User: The target is a TfoX N-terminal domain-containing protein from Chloroflexota: MAYNQTLAERVHTILKDEGVVEKKMFGGVDYLLNGNMACGVHGENLIVRVGEERYEEILTHPLAKPFDLTGKPMTGWVEILPTGTSRDVDLAGWVRTGIAYARSLPSKK

The starting binder is a nanobody: AVQLQASGGGFVQPGGSLRLSCAASGFTPNLGRMGWFRQAPGKEREFVSSIDLLVGRTNYADSVKGRFTISRDNSKNTVYLQMNSLRAEDTATYYCAKAKGFRPFAAYIYWGQGTQVTVSS

Predicted complex (target, then binder):
Amino acid sequence: MAYNQTLAERVHTILKDEGVVEKKMFGGVDYLLNGNMACGVHGENLIVRVGEERYEEILTHPLAKPFDLTGKPMTGWVEILPTGTSRDVDLAGWVRTGIAYARSLPSKK
Amino acid sequence: AVQLQASGGGFVQPGGSLRLSCAASGFTPNLGRMGWFRQAPGKEREFVSSIDLLVGRTNYADSVKGRFTISRDNSKNTVYLQMNSLRAEDTATYYCAKAKGFRPFAAYIYWGQGTQVTVSS
């Protein structure tokens, strides 16, 4: 398996009424709101789009780290380690953070 | 200018309830940790409860677990402390505080004015 399907199912449950589109990709799944990625599951980790304004402060969270897809950190994107999503309240908090940011963006379609 | 405004203290009989509020202004919304501390006369200030404003995870001192509930309303930049089953030993000045960031040991560096809670017959 290229990504944790149990984690993805938990994320899907949180997002089922939010109007997101699920998009499966190379070893992962992304959840988009109005064409803007809010979060995704890649490998064992949750990816969350938090935006540039909040990025540096959110990185002080001990279970958040820079998301690095291409060998360089993507400013405004964080990767949440598995212990940061083990409790349902923590997972929901991160997922809703990504949804709130994506909702603040202009629609891409 | 950053500000924390605590309110909701008062006099209550043992077994009673009070709800404290702490309104935050001048901070980036929904980031960091906020908490409640208390100090009785002649004692050191002690931790009561905290909440992670981003994900909502809570922590409690053992002495208040099961009786106190911290919560937040991020749309109002406010945290609450619901205090039930109050005891005489809960009598103290209660302070709202905010840490900068999320680090586990980051100091609480922003403090509100205290609000007095008195539990007495």
């Amino acid at each position: 398996m290229a990504y944790n399907q149990t984690l993805a199912e938990r994320v899907h449950t949180i997002l089922k009424d939010e109007g997101v589109v699920e998009k499966k990709m190379f070893g992962g799944v992304d959840y988009l709101l109005n064409g803007n990625m809010a979060c995704g599951v890649h490998g064992e980790n949750l990816i969350v789009r938090v935006g540039e304004e909040r990025y540096e402060e959110i990185l002080t969270h001990p279970l958040a780290k820079p998301f690095d897809l291409t060998g360089k950190p993507m400013t405004g994107w964080v990767e949440i380690l598995p212990t940061g999503t083990s409790r349902d309240v923590d997972l929901a908090g991160w997922v809703r953070t990504g949804i709130a940011y994506a909702r603040s963006l202009p629609s891409k379609k | 200018a950053v500000q924390l405004q605590a309110s909701g203290g008062g006099f209550v009989q043992p077994g009673g309830s009070l709800r404290l509020s702490c309104a935050a202004s001048g901070f980036t919304p929904n980031l960091g940790r906020m908490g409640w501390f208390r100090q009785a006369p002649g004692k050191e200030r002690e931790f009561v409860s905290s909440i992670d404003l981003l994900v909502g995870r809570t922590n409690y001192a053992d002495s208040v677990k099961g009786r106190f509930t911290i919560s937040r309303d991020n749309s109002k930049n406010t945290v609450y402390l619901q205090m039930n089953s109050l005891r005489a030993e809960d009598t103290a000045t209660y302070y709202c505080a905010k840490a900068k960031g999320f680090r586990p040991f980051a100091a609480y560096i922003y403090w509100g004015q205290g609000t007095q809670v008195t539990v007495s017959s």

Which site is involved?

Expert: A mostly helical surface: target Arg54, Glu57, Ile58 and Thr60, loop residues His61, Pro62 and Leu63, then Val89, Asp90, Gly93, Trp94 and Thr97. Numbering is sequential along each chain, not by antibody convention. Every structure here, and every gain or loss in binding, is computed rather than measured.

User: The first trial puts valine in place of binder Leu31 and threonine in place of Leu54. The start, our initial reference, has no reliable pose to show their contacts. Upgrade or downgrade?

Expert: A predicted downgrade. The variant cannot be placed reliably either, so contacts offer no explanation.

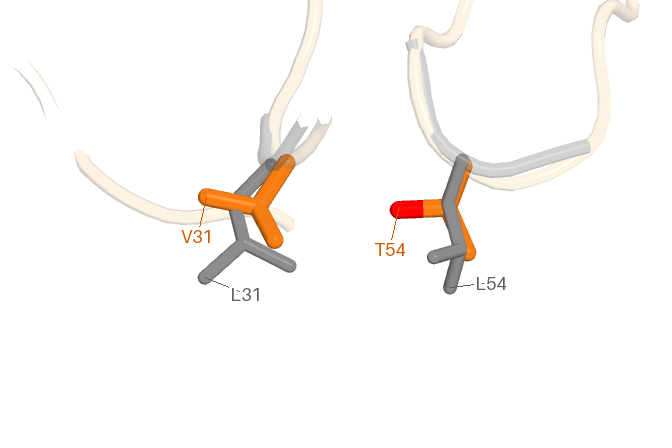
Valine in place of Leu31 and threonine in place of Leu54, with the old binder overlaid on the new pose (old side chains gray, new orange, target residues blue when near enough to draw). Throughout, dashed lines are the polar contacts of just the one model drawn; the text goes by what most predictions agree on, which may be fewer bonds.

User: With isoleucine in place of Leu31 and leucine in place of Val55, would binding be weaker or stronger?

Expert: Stronger, most likely, making this the reference. A credible pose appears: Ile31 in CDR1 meets target Arg54, Glu57 and Ile58, while Leu55 in CDR2 nestles against target His61, Asp90, Gly93 and Trp94. Leucine's longer reach may fill the space beside that glycine, though either substitution could be responsible.

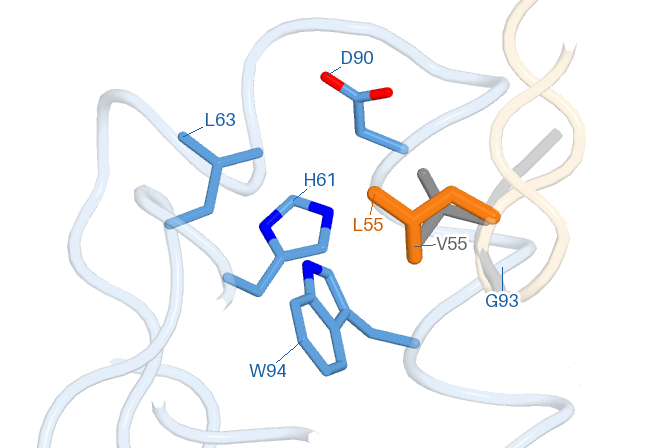
Leucine in place of Val55, with target His61, Asp90, Gly93 and Trp94.

User: Binder Leu54 rests on target Ile58 and Trp94, and Arg103 in CDR3 grazes target Thr60. Does phenylalanine in place of Leu54, with leucine in place of Arg103, leave binding unchanged?

Expert: No, predicted binding drops sharply, and the pose becomes uncertain. The ring may be too bulky for that hydrophobic patch.

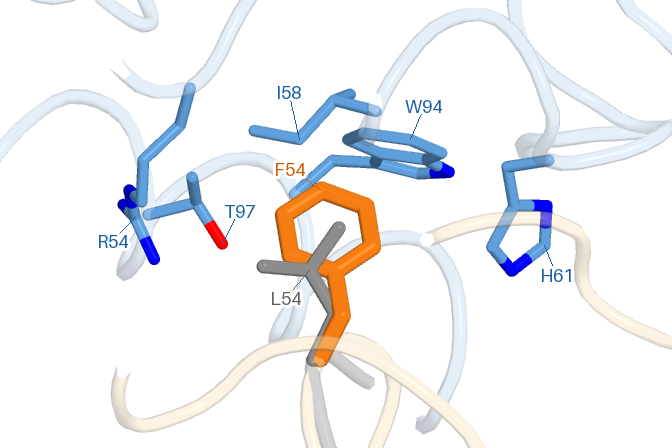
Phenylalanine in place of Leu54, overlaid on the earlier pose, with target Ile58 and Trp94.

User: Binder Arg57 forms a salt bridge with target Asp90 but lies against positively charged target Arg87. Binder Phe102 touches target His61 and Thr60, with a backbone hydrogen bond to the latter. Is lysine in place of Arg57, with glutamine in place of Phe102, an upgrade or a downgrade?

Expert: A large predicted downgrade, without a dependable pose. Lysine keeps the charge, so losing the ring is a plausible cause.

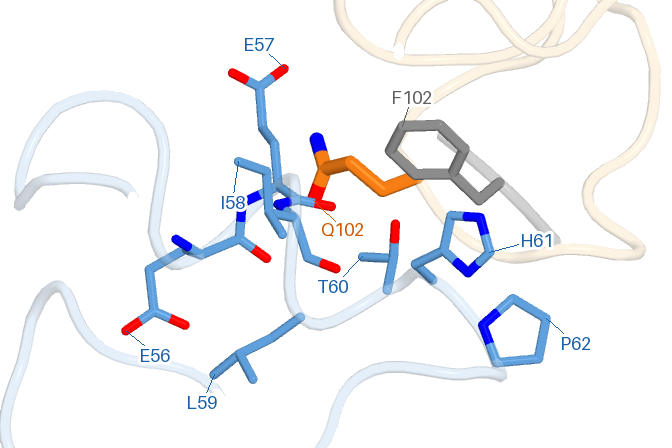
Glutamine in place of Phe102, overlaid on the earlier pose, with target Thr60 and His61.

User: Take methionine in place of Leu55 and tyrosine in place of Arg57, both neighbors of target Asp90. Weaker or stronger?

Expert: Much weaker, most likely. No clear pose emerges, perhaps because both leucine's shape and the salt bridge are lost.

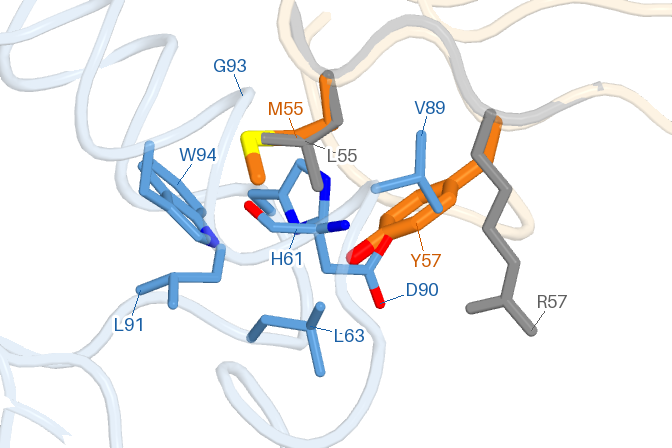
Methionine in place of Leu55 and tyrosine in place of Arg57, overlaid on the earlier pose, with target Asp90 and Trp94.

User: Binder Asn30 brushes target Arg54, and binder Phe105 has no consistent contact. Does glycine in place of Asn30, with aspartate in place of Phe105, leave binding unchanged?

Expert: No, predicted binding rises, and both carry forward. Gly30 still brushes target Arg54, Asp105 finds no lasting partner, and Ile31 loses target Ile58. The contacts do not explain the gain.

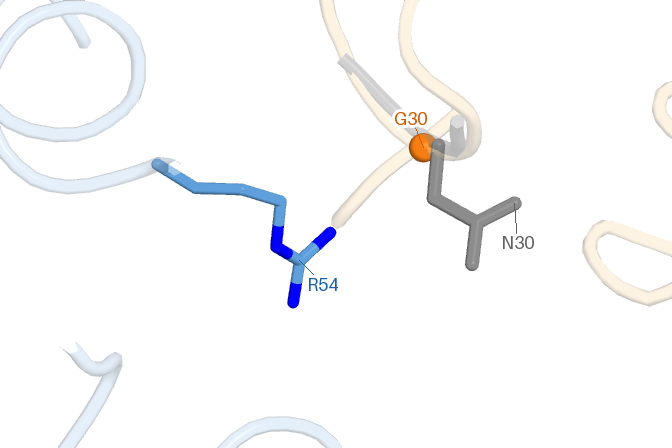
Glycine in place of Asn30, with target Arg54.

User: Next come phenylalanine in place of Leu55 and leucine in place of Phe102, both currently against target His61. Upgrade or downgrade?

Expert: A steep downgrade, by prediction. Phe55 keeps leucine's partners, Leu102 adds target Ile58 and Thr60, and Pro104 reaches target Pro62. However, hydrogen bonds from binder Pro29 to target Arg54 and binder Asp52 to target His61 vanish, and Leu54 leaves target Ile58. The new packing may displace more valuable interactions.

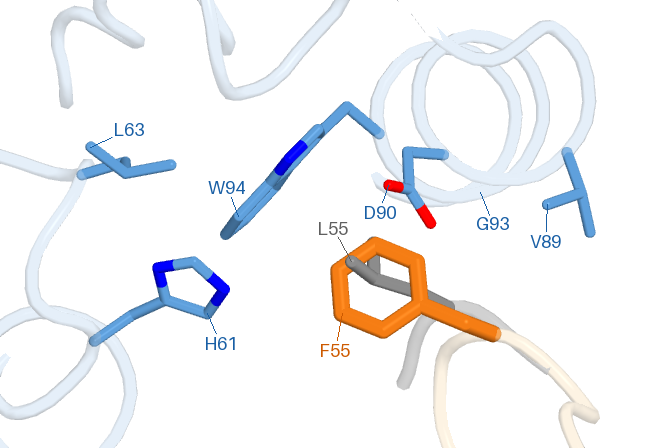
Phenylalanine in place of Leu55, with target His61, Gly93 and Trp94.

User: What about proline in place of Gly30, which skims target Arg54, and proline in place of Phe102, which touches target His61? Weaker or stronger?

Expert: Far weaker is expected, with no trustworthy pose. Proline restricts the backbone and could distort either loop.

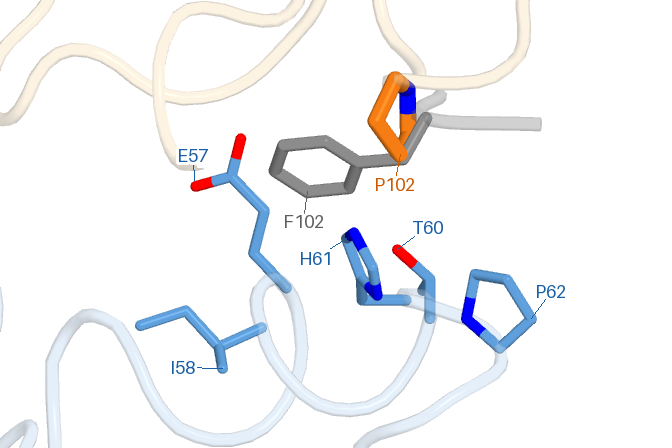
Proline in place of Phe102, with target Thr60 and His61.

User: Binder Ile31 contacts target Arg54 and Glu57, and Leu55 sits by target His61 and Trp94. Does glycine in place of Ile31, with isoleucine in place of Leu55, leave binding unchanged?

Expert: No, computed binding falls. Gly31 scarcely reaches those partners, and Ile55 loses target His61. Target Arg54 trades binder Thr28 and Pro29 for a backbone hydrogen bond with Gly30. Thinner packing probably costs more than Phe102 gains by reaching target Glu57.

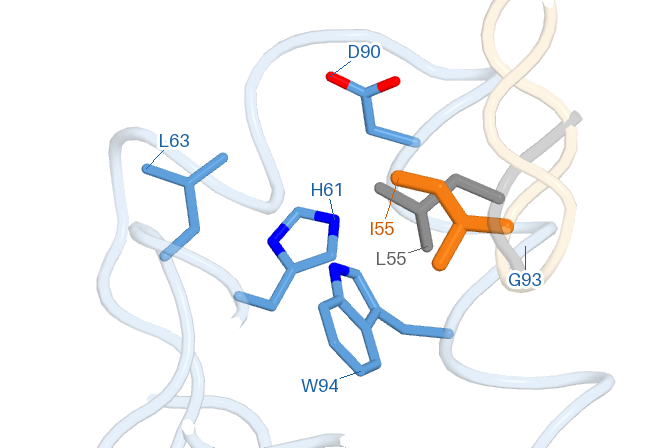
Isoleucine in place of Leu55, with target His61, Gly93 and Trp94.

User: Consider glutamate in place of Arg57, the partner of target Asp90, and histidine in place of Phe102, beside target His61. Upgrade or downgrade?

Expert: A major predicted downgrade, with the pose unresolved. Glutamate may repel target Asp90, and histidine offers a smaller, more polar ring.

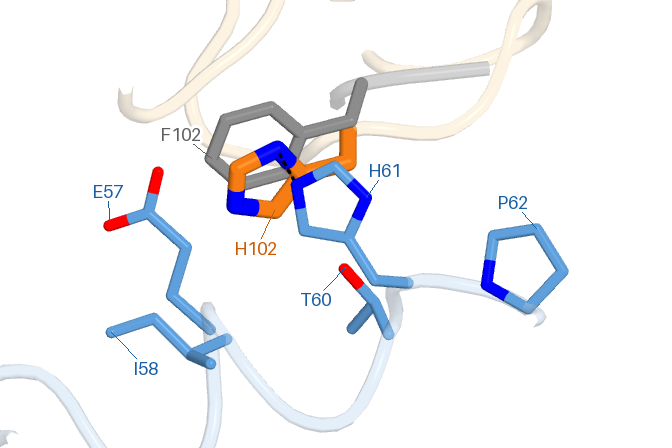
Histidine in place of Phe102, with target Thr60 and His61.

User: Binder Pro29 hydrogen-bonds through its backbone to target Arg54, and Leu55 leans on target Trp94. With glutamine in place of Pro29 and asparagine in place of Leu55, is binding weaker or stronger?

Expert: Much weaker, most likely, and no convincing pose remains. Glutamine may loosen CDR1, while asparagine's polar amide probably suits leucine's niche poorly.

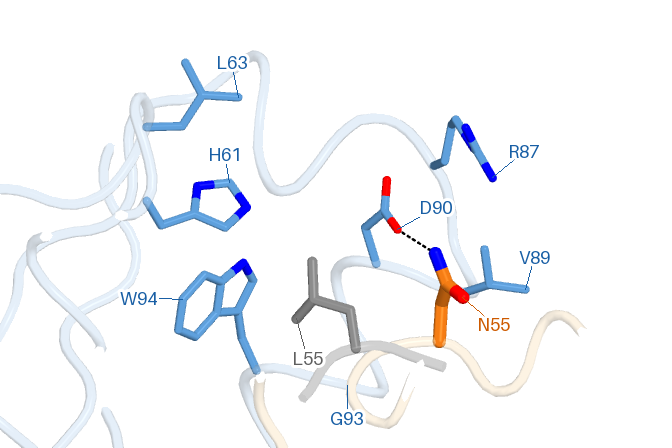
Asparagine in place of Leu55, with target His61, Asp90 and Trp94.

User: Binder Arg57 still touches target Arg87 and Asp90, while Pro104 has no steady partner. Does glycine in place of Arg57, with valine in place of Pro104, leave binding unchanged?

Expert: No, modelled binding goes up, giving a new reference. Gly57 just grazes target Val89, and Val104 makes no lasting contact. Relieving repulsion from target Arg87 may outweigh the lost salt bridge, though valine could also help by altering CDR3.

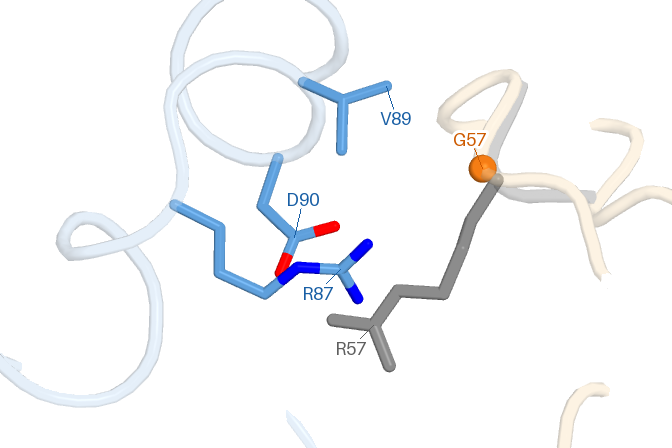
Glycine in place of Arg57, with target Arg87, Val89 and Asp90.

User: Now take leucine in place of Ile31, currently on target Glu57, and arginine in place of Gly57, near target Val89. Upgrade or downgrade?

Expert: A large computed downgrade. Leu31 touches target Arg54, Glu57 and Ile58, binder Leu54 and Phe102 gain packing, and Arg57 regains both its salt bridge and its like-charged neighbor. But binder Thr28 and Pro29 lose their hold on target Glu57 and Arg54, hydrogen bonds included, which may matter more.

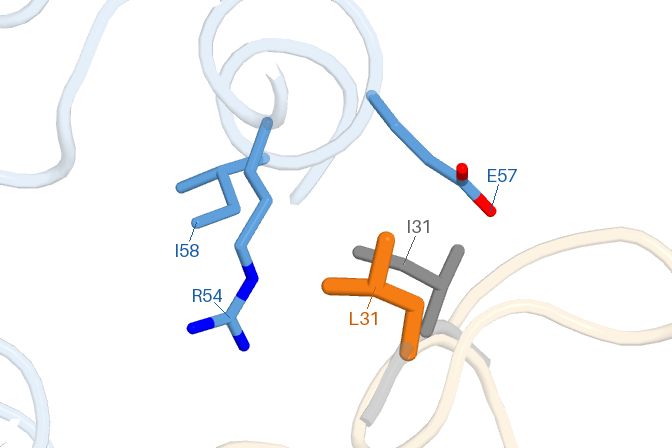
Leucine in place of Ile31, with target Arg54, Glu57 and Ile58.

User: How about tryptophan in place of Gly56, which brushes target Val89, and glutamine in place of Phe102, on target His61? Weaker or stronger?

Expert: Far weaker, most likely, with no settled pose. Tryptophan may crowd CDR2, while glutamine gives up aromatic packing.

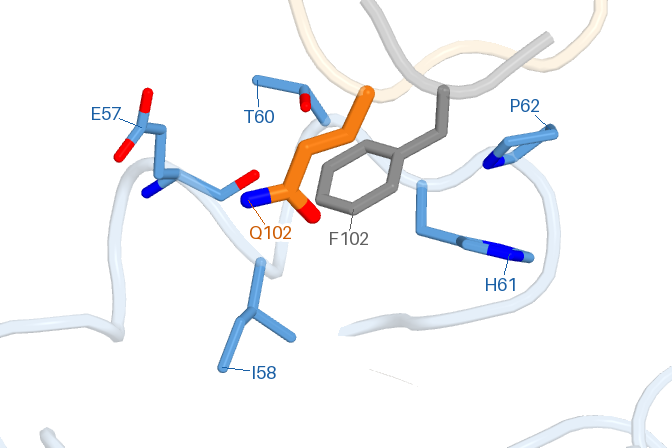
Glutamine in place of Phe102, with target Thr60, His61 and Pro62.

User: Binder Leu55 and Phe102 share target His61. Does tyrosine in place of each leave binding unchanged?

Expert: No, predicted binding plunges, and placement is uncertain. Position 55 may lack room, or the added hydroxyl at 102 may be poorly accommodated.

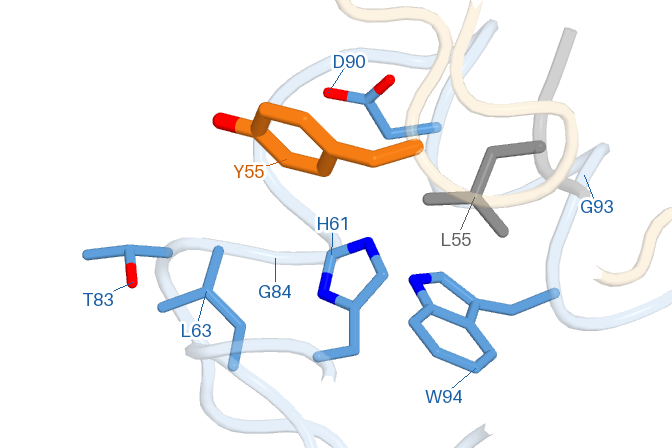
Tyrosine in place of Leu55, with target His61, Gly93 and Trp94.

User: Binder Thr28 lies against target Arg54 and hydrogen-bonds to target Glu57. Is serine in place of Thr28, with glutamate in place of Phe102 beside target His61, an upgrade or a downgrade?

Expert: A severe predicted downgrade, lacking a reliable pose. Serine keeps the hydroxyl, so suspicion falls more on exchanging a ring for a negative charge near target Glu57.

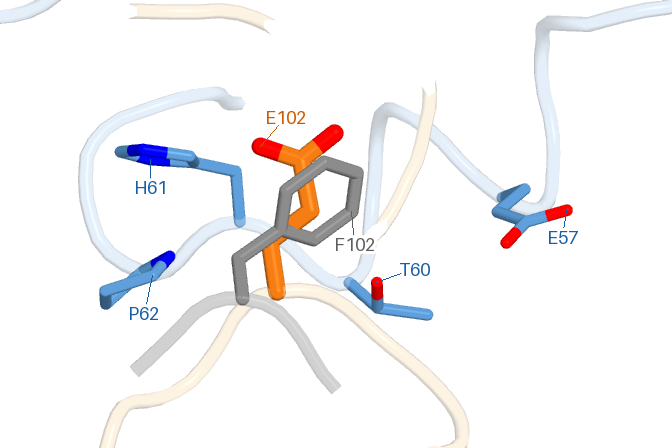
Glutamate in place of Phe102, with target Glu57 and His61.

User: At those same contacts, would lysine in place of Thr28 and histidine in place of Phe102 make binding weaker or stronger?

Expert: Much weaker, most likely, with the pose in doubt. Lysine could attract target Glu57 but may be too long to mimic threonine, and histidine may pack less well.

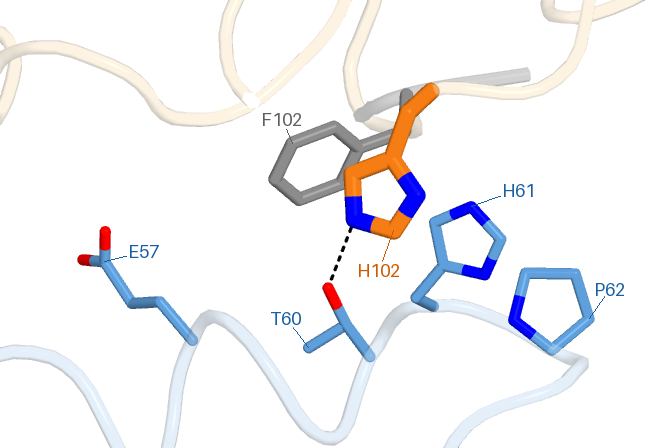
Histidine in place of Phe102, with target Glu57 and His61.

User: Which design is best overall?

Expert: The current reference, predicted to bind far better than the start. It carries Gly30, Ile31, Leu55, Gly57, Val104 and Asp105: AVQLQASGGGFVQPGGSLRLSCAASGFTPGIGRMGWFRQAPGKEREFVSSIDLLLGGTNYADSVKGRFTISRDNSKNTVYLQMNSLRAEDTATYYCAKAKGFRVDAAYIYWGQGTQVTVSS

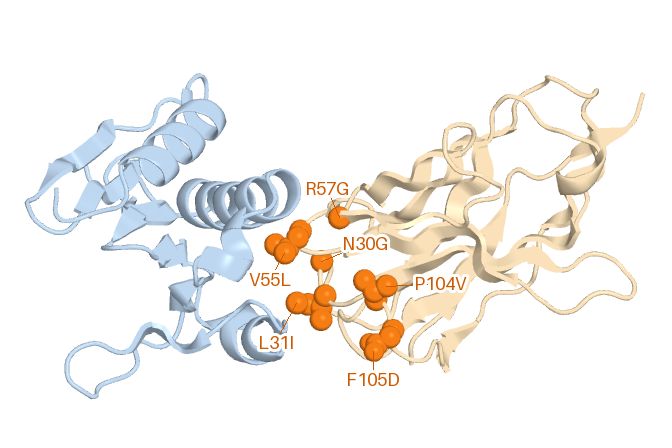
The final complex, target pale blue and binder pale orange, with side chains that differ from the start as orange spheres.

User: What does this target want from a binder?

Expert: The predictions favor medium-sized aliphatic side chains in CDR2: Leu54 on target Ile58 and Trp94, and Leu55 among target His61, Asp90, Gly93 and Trp94. Target His61 also takes a hydrogen bond from binder Asp52 and packing from Phe102's nonpolar ring. In CDR1, they favor Thr28's hydroxyl and Ile31's branched side chain at target Glu57, with Pro29's backbone bonded to target Arg54. The best design has glycine at binder positions 30 and 57, at the edge of the interface.

They disfavor aromatic bulk at binder positions 54 to 56, replacing Leu55 or Phe102, and extra packing gained at the expense of existing hydrogen bonds. Because the substitutions come in pairs, each single-position preference remains an inference.